The target was an HPt domain-containing protein from Gemmobacter, possibly a single domain of it: MQFNTLPPEALAPIRDRFLVALRDRESRVQHAVATASTGEPAVLLDDIHKIRGVAPMLGMARLGALAADAEDRLEAWLNASFAPPRMPDDLQSCLRALHHAMREALD

The starting binder was a nanobody, numbered here sequentially along its chain: QVQLQESGGGLVQPGGSLRLSCAASGSDLAKYNMGWYRQAPGKQREPVAISLVSGATYYAEPVKGRFTISRDNAQNKVYLQMNSLKPEDTAVYYCWLLDDEGIDLSWGQGTQVTVSS

The site comprised a loop near the target's N-terminus, including Leu6 and Pro7, and helical surfaces spanning Ala10 to Arg25 and Lys50 to Met57. The binder's CDR1 and CDR2 lay against the loop and the start of the first stretch, while CDR3 reached across to the second, where framework Tyr37 and Trp107 also met target Met57. Every verdict on binding came from a predicted score for the interface, and the structures were likewise computed rather than measured.

In the first round, Tyr58→Lys/Asp104→Trp scored far below the starting design. Tyr58 in CDR2 had rested on target Pro7, Glu9 and Ala10, and Asp104 in CDR3 against target Lys50. The variant could not be placed reliably, so the loss could not be assigned to either mutation.

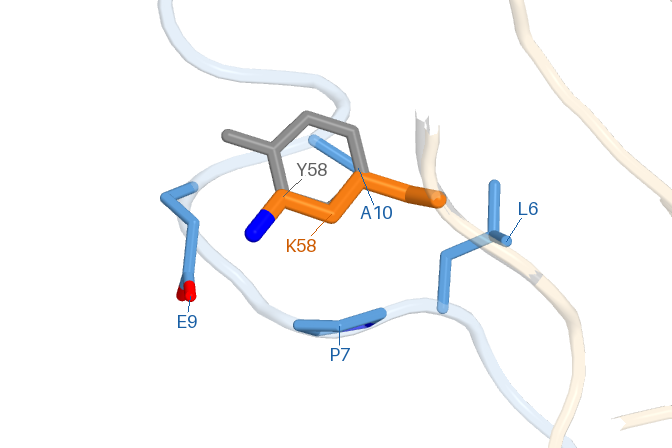
Tyr58→Lys laid onto the earlier pose near target Pro7, Glu9 and Ala10, with the old side chain gray, the new one orange and target residues blue. Throughout, dashed lines are the polar contacts of just the one model drawn; a bond that most other predictions lack is treated as absent in the text.

Tyr58→Glu/Asp104→Arg also underperformed badly in silico. No dependable pose emerged, but like charges may have contributed, since the mutations would have put an acid near target Glu9 and a base near target Lys50.

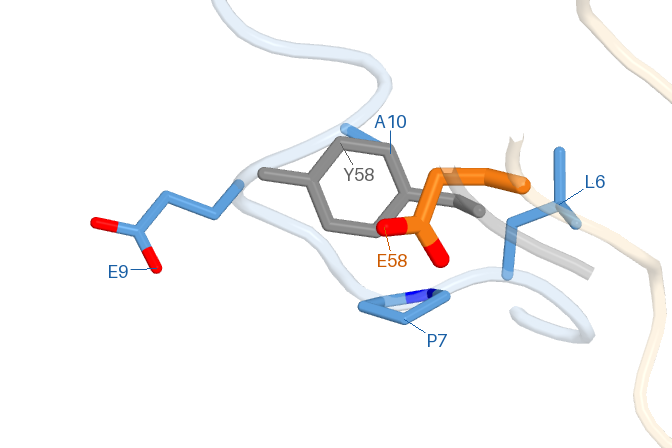
Tyr58→Glu with target Leu6, Pro7, Glu9 and Ala10.

The third round, Leu52→Phe/Tyr58→Trp, ranked lower than the start. In CDR2, Leu52 had covered target Pro13 and Ile14, whereas phenylalanine met Ala10 instead. Trp58 hydrogen-bonded to target Glu9 and the framework gained contacts at the target's N-terminus, but binder Ile50 came away from target Leu6. The larger rings apparently disturbed more useful packing than they supplied.

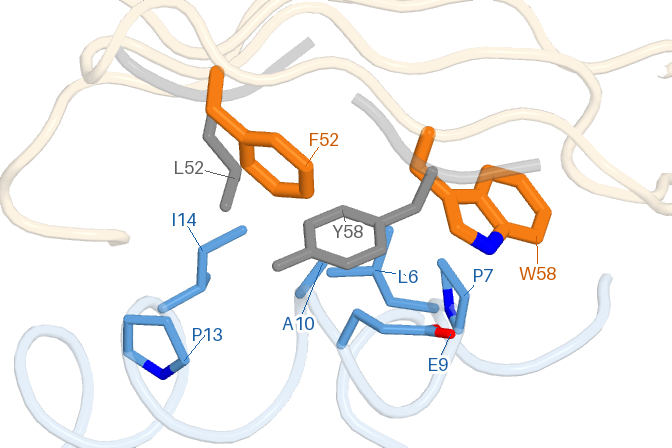
Tyr58→Trp and Leu52→Phe beside target Pro7, Glu9, Ala10, Pro13 and Ile14.

Asp100→Ala/Ile103→Gln, both in CDR3, outperformed the start in silico and became the running best. Ile103 had lain on target Ala21; glutamine instead hydrogen-bonded to target Arg25 and leaned against Lys50. Ala100 only grazed target Arg17, where the aspartate had made no lasting contact. Salt bridges also formed from binder Glu101 to target Arg17 and from binder Asp104 to target Lys50. Together the mutations seemed to fit the loop better to this basic patch.

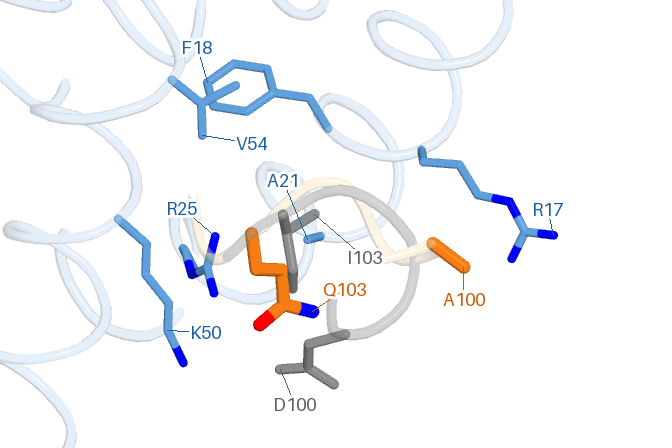
Ile103→Gln and Asp100→Ala among target Arg17, Ala21, Arg25 and Lys50.

In round five, Ile50→Met/Gln103→Phe/Leu105→Tyr was far inferior by the score, and its placement was uncertain. Phenylalanine could not have kept the glutamine's hydrogen bond to target Arg25, and tyrosine added bulk where Leu105 had fitted against target Val54 and Met57. The change to Ile50, which had only skimmed target Leu6 and its neighbours, could also have mattered.

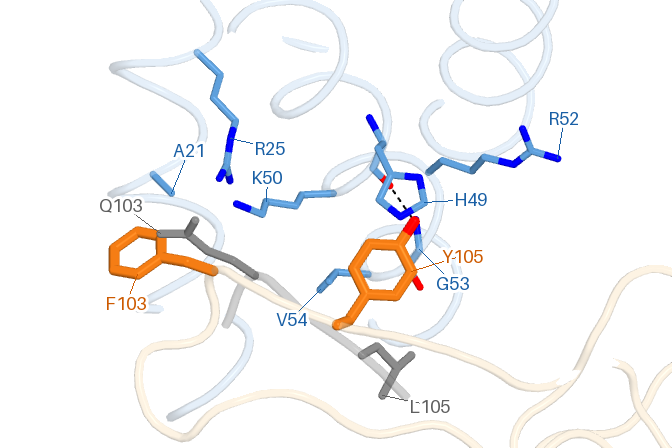
Leu105→Tyr and Gln103→Phe with target Arg25, Lys50, Gly53 and Val54.

Leu52→Ile/Tyr58→His/Asp104→Gln was expected to be a weaker binder than the running best. Ile52 preserved the packing on target Pro13 and Ile14, but His58 retained only Ala10 of the tyrosine's partners, and neutral Gln104 gave up the salt bridge to target Lys50. Either loss could have accounted for the decline.

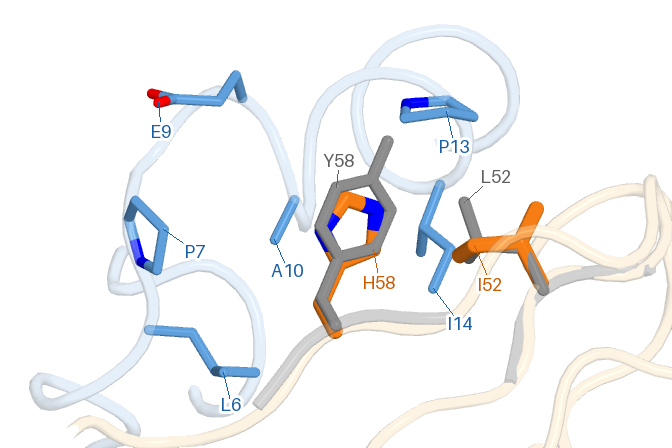
Tyr58→His and Leu52→Ile near target Pro7, Ala10, Pro13 and Ile14.

With Tyr58→Phe/Tyr59→Thr, the seventh round scored level with the running best and was not kept. Phenylalanine lay on target Pro7, Glu9 and Ala10 just as tyrosine had, suggesting that the hydroxyl was dispensable. Binder position 59 merely brushed the target's N-terminal loop with either side chain.

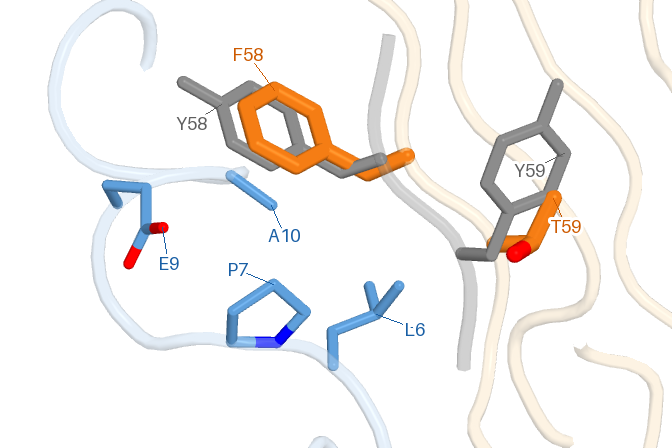
Tyr58→Phe and Tyr59→Thr alongside target Leu6, Pro7, Glu9 and Ala10.

Ile50→Met/Tyr58→Pro ranked lower. Methionine made firmer contact with target Leu6 and Leu11 than isoleucine had, and proline still touched target Pro7 and Ala10. However, binder Leu52 left target Ile14, and both CDR3 salt bridges disappeared. The cost may therefore have arisen away from the mutated positions.

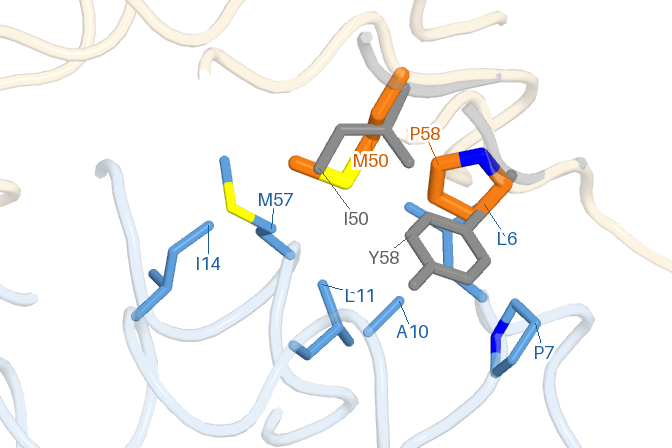
Tyr58→Pro and Ile50→Met near target Leu6, Pro7, Ala10 and Leu11, with the old binder laid onto the new pose.

Round nine, Ile50→Phe/Gly102→Met/Leu105→Phe, scored below the running best. Met102 lay on target Arg17, Phe18 and Val54, which glycine had hardly reached, but the whole binder shifted. Its Phe50 now met target Met57, and its Phe105 moved from target Val54 and Met57 to His49, Lys50 and Gly53. Packing on target Leu6, Glu9 and Ile14 was lost, so the added bulk seemed to have displaced the binder from a better fit.

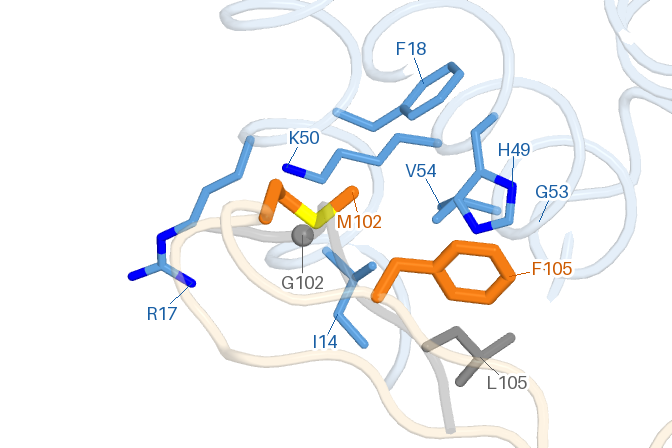
Gly102→Met and Leu105→Phe with target Arg17, Phe18, His49, Lys50, Gly53 and Val54.

Asn33→Lys/Trp96→Tyr underperformed by a wide margin in silico and yielded no trustworthy pose. Asn33 in CDR1 had touched target Ile14, and Trp96 in CDR3 had rested on target Met57. A charge beside the first hydrophobic residue and a smaller ring against the second were both plausible liabilities.

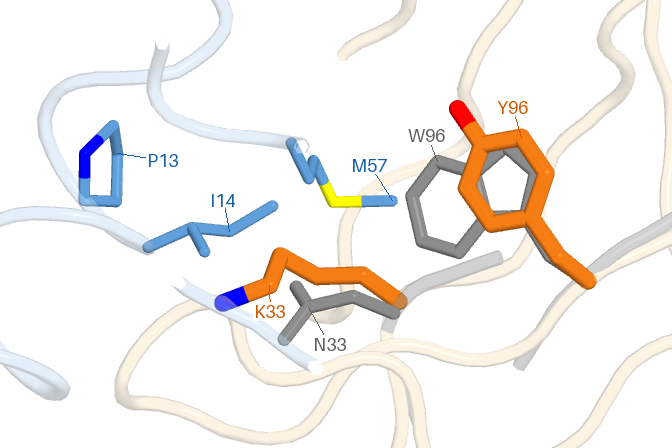
Trp96→Tyr and Asn33→Lys laid onto the earlier pose, with target Pro13, Ile14 and Met57.

In round eleven, Asn33→Phe/Tyr58→Phe/Gly102→Thr was superior by the score and took over as the running best. Where asparagine had met only target Ile14, Phe33 spread across Pro13, Ile14 and Arg17, a surface whose hydrocarbon portions suit a flat ring. The backbone of Thr102 hydrogen-bonded to target Lys50, although binder Gln103 lost its bond to target Arg25. Phe58 kept the tyrosine's contacts and had been part of a neutral pair earlier, so positions 33 and 102 were the likelier sources of the gain.

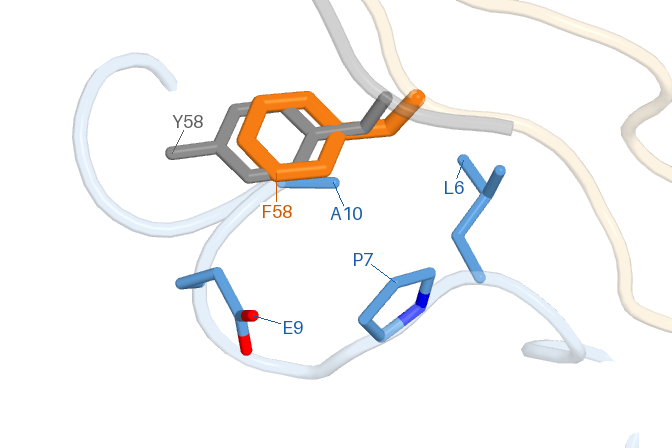
Tyr58→Phe against target Pro7, Glu9 and Ala10.

Ala100→Tyr/Asp104→Pro/Leu105→Lys ranked far lower, with no credible pose to inspect. In the running best, Ala100 sat against target Arg17 and bonded to it through the backbone, Asp104 paired with target Lys50, and Leu105 covered target Gly53 and Met57. The mutations added bulk at the first, removed the acid at the second and brought a charge to the nonpolar third.

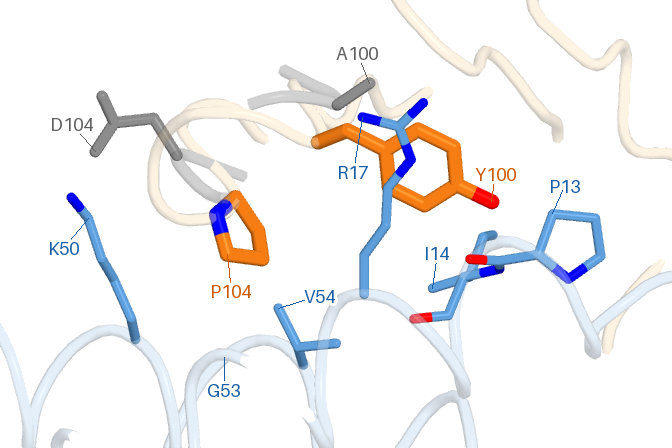
Asp104→Pro and Ala100→Tyr laid onto the earlier pose near target Arg17, Lys50 and Val54.

Ile50→Lys/Leu98→Phe was predicted to be a much weaker binder, and it too could not be positioned with confidence. Binder Ile50 had packed against target Leu6, and Leu98 in CDR3 against target Ile14. Lysine would have carried a charge into a hydrophobic patch with no obvious partner for it.

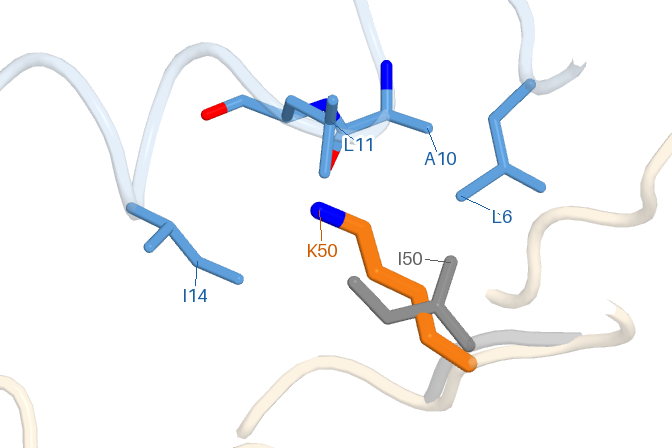
Ile50→Lys laid onto the earlier pose among target Leu6, Ala10, Leu11 and Ile14.

The fourteenth round, Leu98→Phe/Glu101→Val, was inferior by the score. Phe98 kept target Ile14 and added Val54, but binder Leu52 slipped off target Pro13, and Val101 lost the glutamate's faint contact with target Arg17. Crowding or the missing acid may have been responsible. Since Phe98 allowed a defined pose here, the lysine became the likelier cause of the preceding collapse.

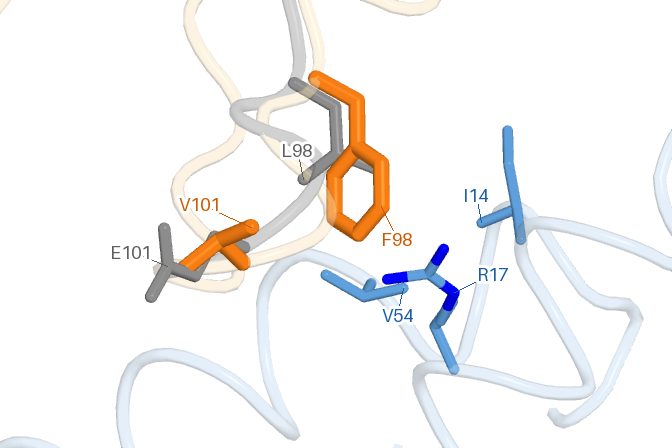
Leu98→Phe and Glu101→Val with target Ile14, Arg17 and Val54.

Ala30→Glu/Asp99→Asn left the ranking essentially unchanged and was set aside. Neither position, in CDR1 and CDR3 respectively, held a steady contact with the target before or after, which probably explained why their charges mattered so little.

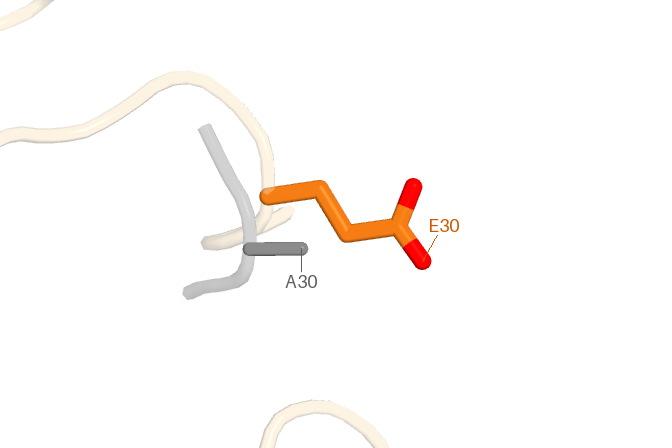
Ala30→Glu, with no target residue close enough to be drawn.

In round sixteen, Phe58→Tyr/Leu98→His performed on a par with the running best in silico and was not adopted. The two rings at position 58 again made the same contacts. His98 reached target Val54 as well as Ile14, and binder Gln103 gained packing on target Phe18 and Ala21, but binder Phe33 left target Arg17. Gains and losses appeared to cancel.

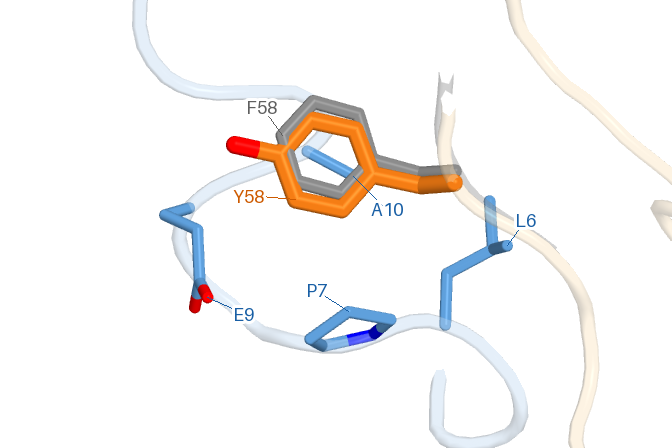
Phe58→Tyr beside target Pro7, Glu9 and Ala10.

Phe33→Lys/Phe58→Val scored far below the running best and gave no reliable pose. It removed the ring covering target Pro13, Ile14 and Arg17, and the one over Pro7, Glu9 and Ala10. Both variants carrying Lys33 had now fallen sharply, consistent with a positive charge being unwelcome beside target Ile14 and Arg17, though neither tested it alone.

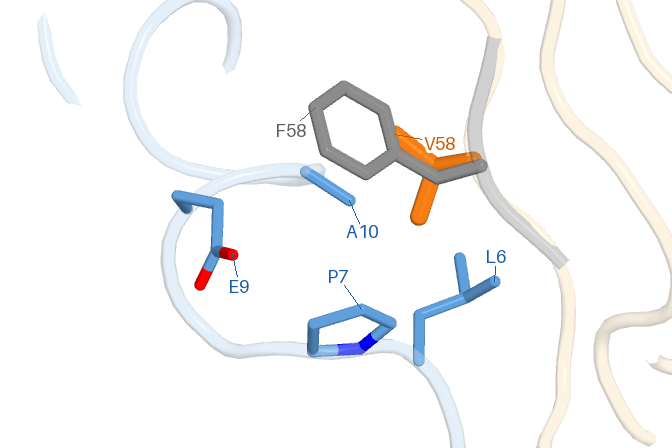
Phe58→Val laid onto the earlier pose near target Pro7, Glu9 and Ala10.

Phe33→Tyr/Thr102→Gly underperformed in silico. Tyr33 touched only target Ile14, and Gly102 lacked the backbone hydrogen bond to target Lys50; the return of the bond between binder Gln103 and target Arg25 did not compensate. This supported the value of Phe33 and Thr102 as a pair without separating their contributions.

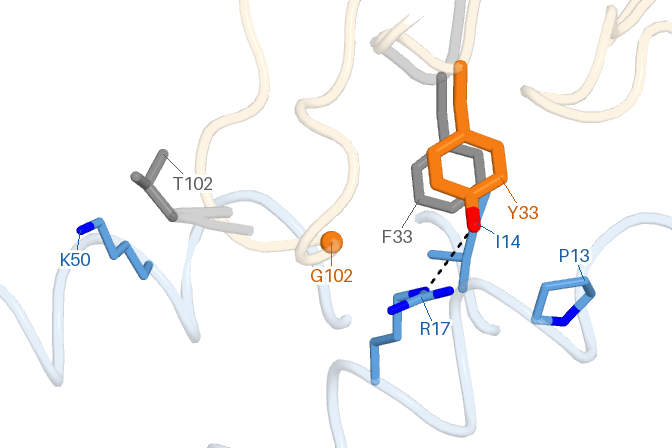
Phe33→Tyr and Thr102→Gly with target Pro13, Ile14, Arg17 and Lys50.

In round nineteen, Lys31→Gly/Phe58→Pro ranked higher and was carried forward. Position 31 in CDR1 had no steady target contact with either residue, and Pro58 kept only target Ala10 of the ring's partners. Elsewhere, binder Ala60 settled on target Thr5, the Thr102 backbone bonded to target Arg25, and Gln103 packed against target Phe18, while Asp104 lost both its salt bridge to target Lys50 and its unfavorable proximity to target Asp46. A subtle reseating may explain the gain, but proline could not be given the credit, having also appeared in a lower-ranked variant with Met50.

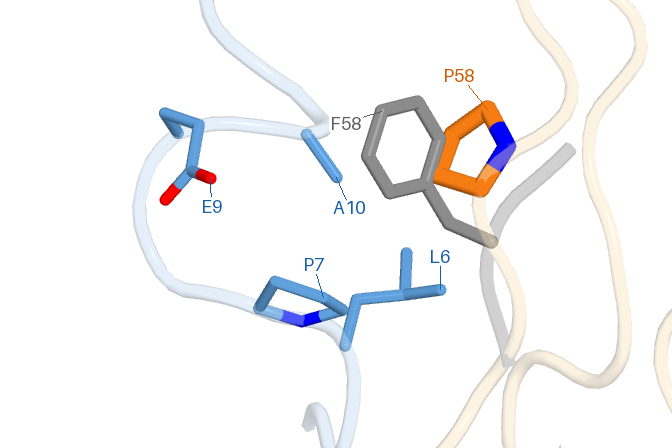
Phe58→Pro with target Leu6, Pro7, Glu9 and Ala10.

That variant was the best overall. It combined Lys31→Gly/Asn33→Phe/Tyr58→Pro/Asp100→Ala/Gly102→Thr/Ile103→Gln, had a confidently modelled interface, and was expected to be a far stronger binder than the start.

Its sequence was: QVQLQESGGGLVQPGGSLRLSCAASGSDLAGYFMGWYRQAPGKQREPVAISLVSGATPYAEPVKGRFTISRDNAQNKVYLQMNSLKPEDTAVYYCWLLDAETQDLSWGQGTQVTVSS

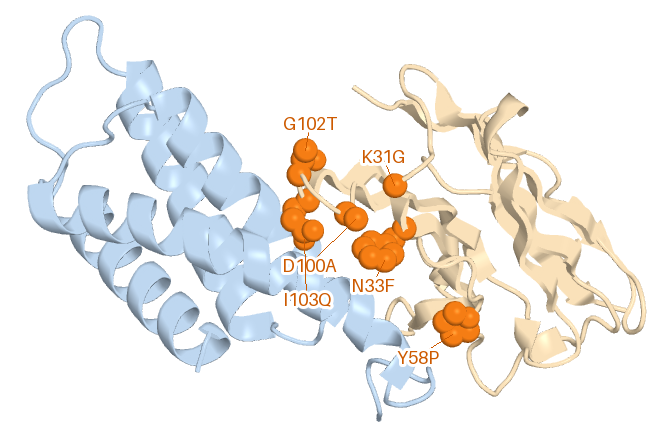
The final complex, with the target pale blue, the binder pale orange and side chains that differ from the start as orange spheres.

Overall, the predictions favored a hydrophobic center with a polar edge. Binder Phe33 and the aliphatic Ile50 and Leu52 covered target Leu6, Pro13 and Ile14, while binder Trp96, Leu98 and Leu105 covered target Gly53, Val54 and Met57. Against target Arg17, Arg25 and Lys50, the preferred CDR3 had a small Ala100 and neutral, polar Thr102 and Gln103, with hydrogen bonds supplied by the backbone. The framework at positions 60 to 62 held target Thr5. Position 58 accepted tyrosine, phenylalanine or, in one setting, proline. Asp104 was best retained, as every variant replacing it ranked lower, although its salt bridge was absent from the best design. With the caution that mutations were always tested in combination, the predictions argued against lysine at binder positions 33, 50 and 105, charged residues at 58, and aromatic rings in place of Ile50, Leu52 or Leu105.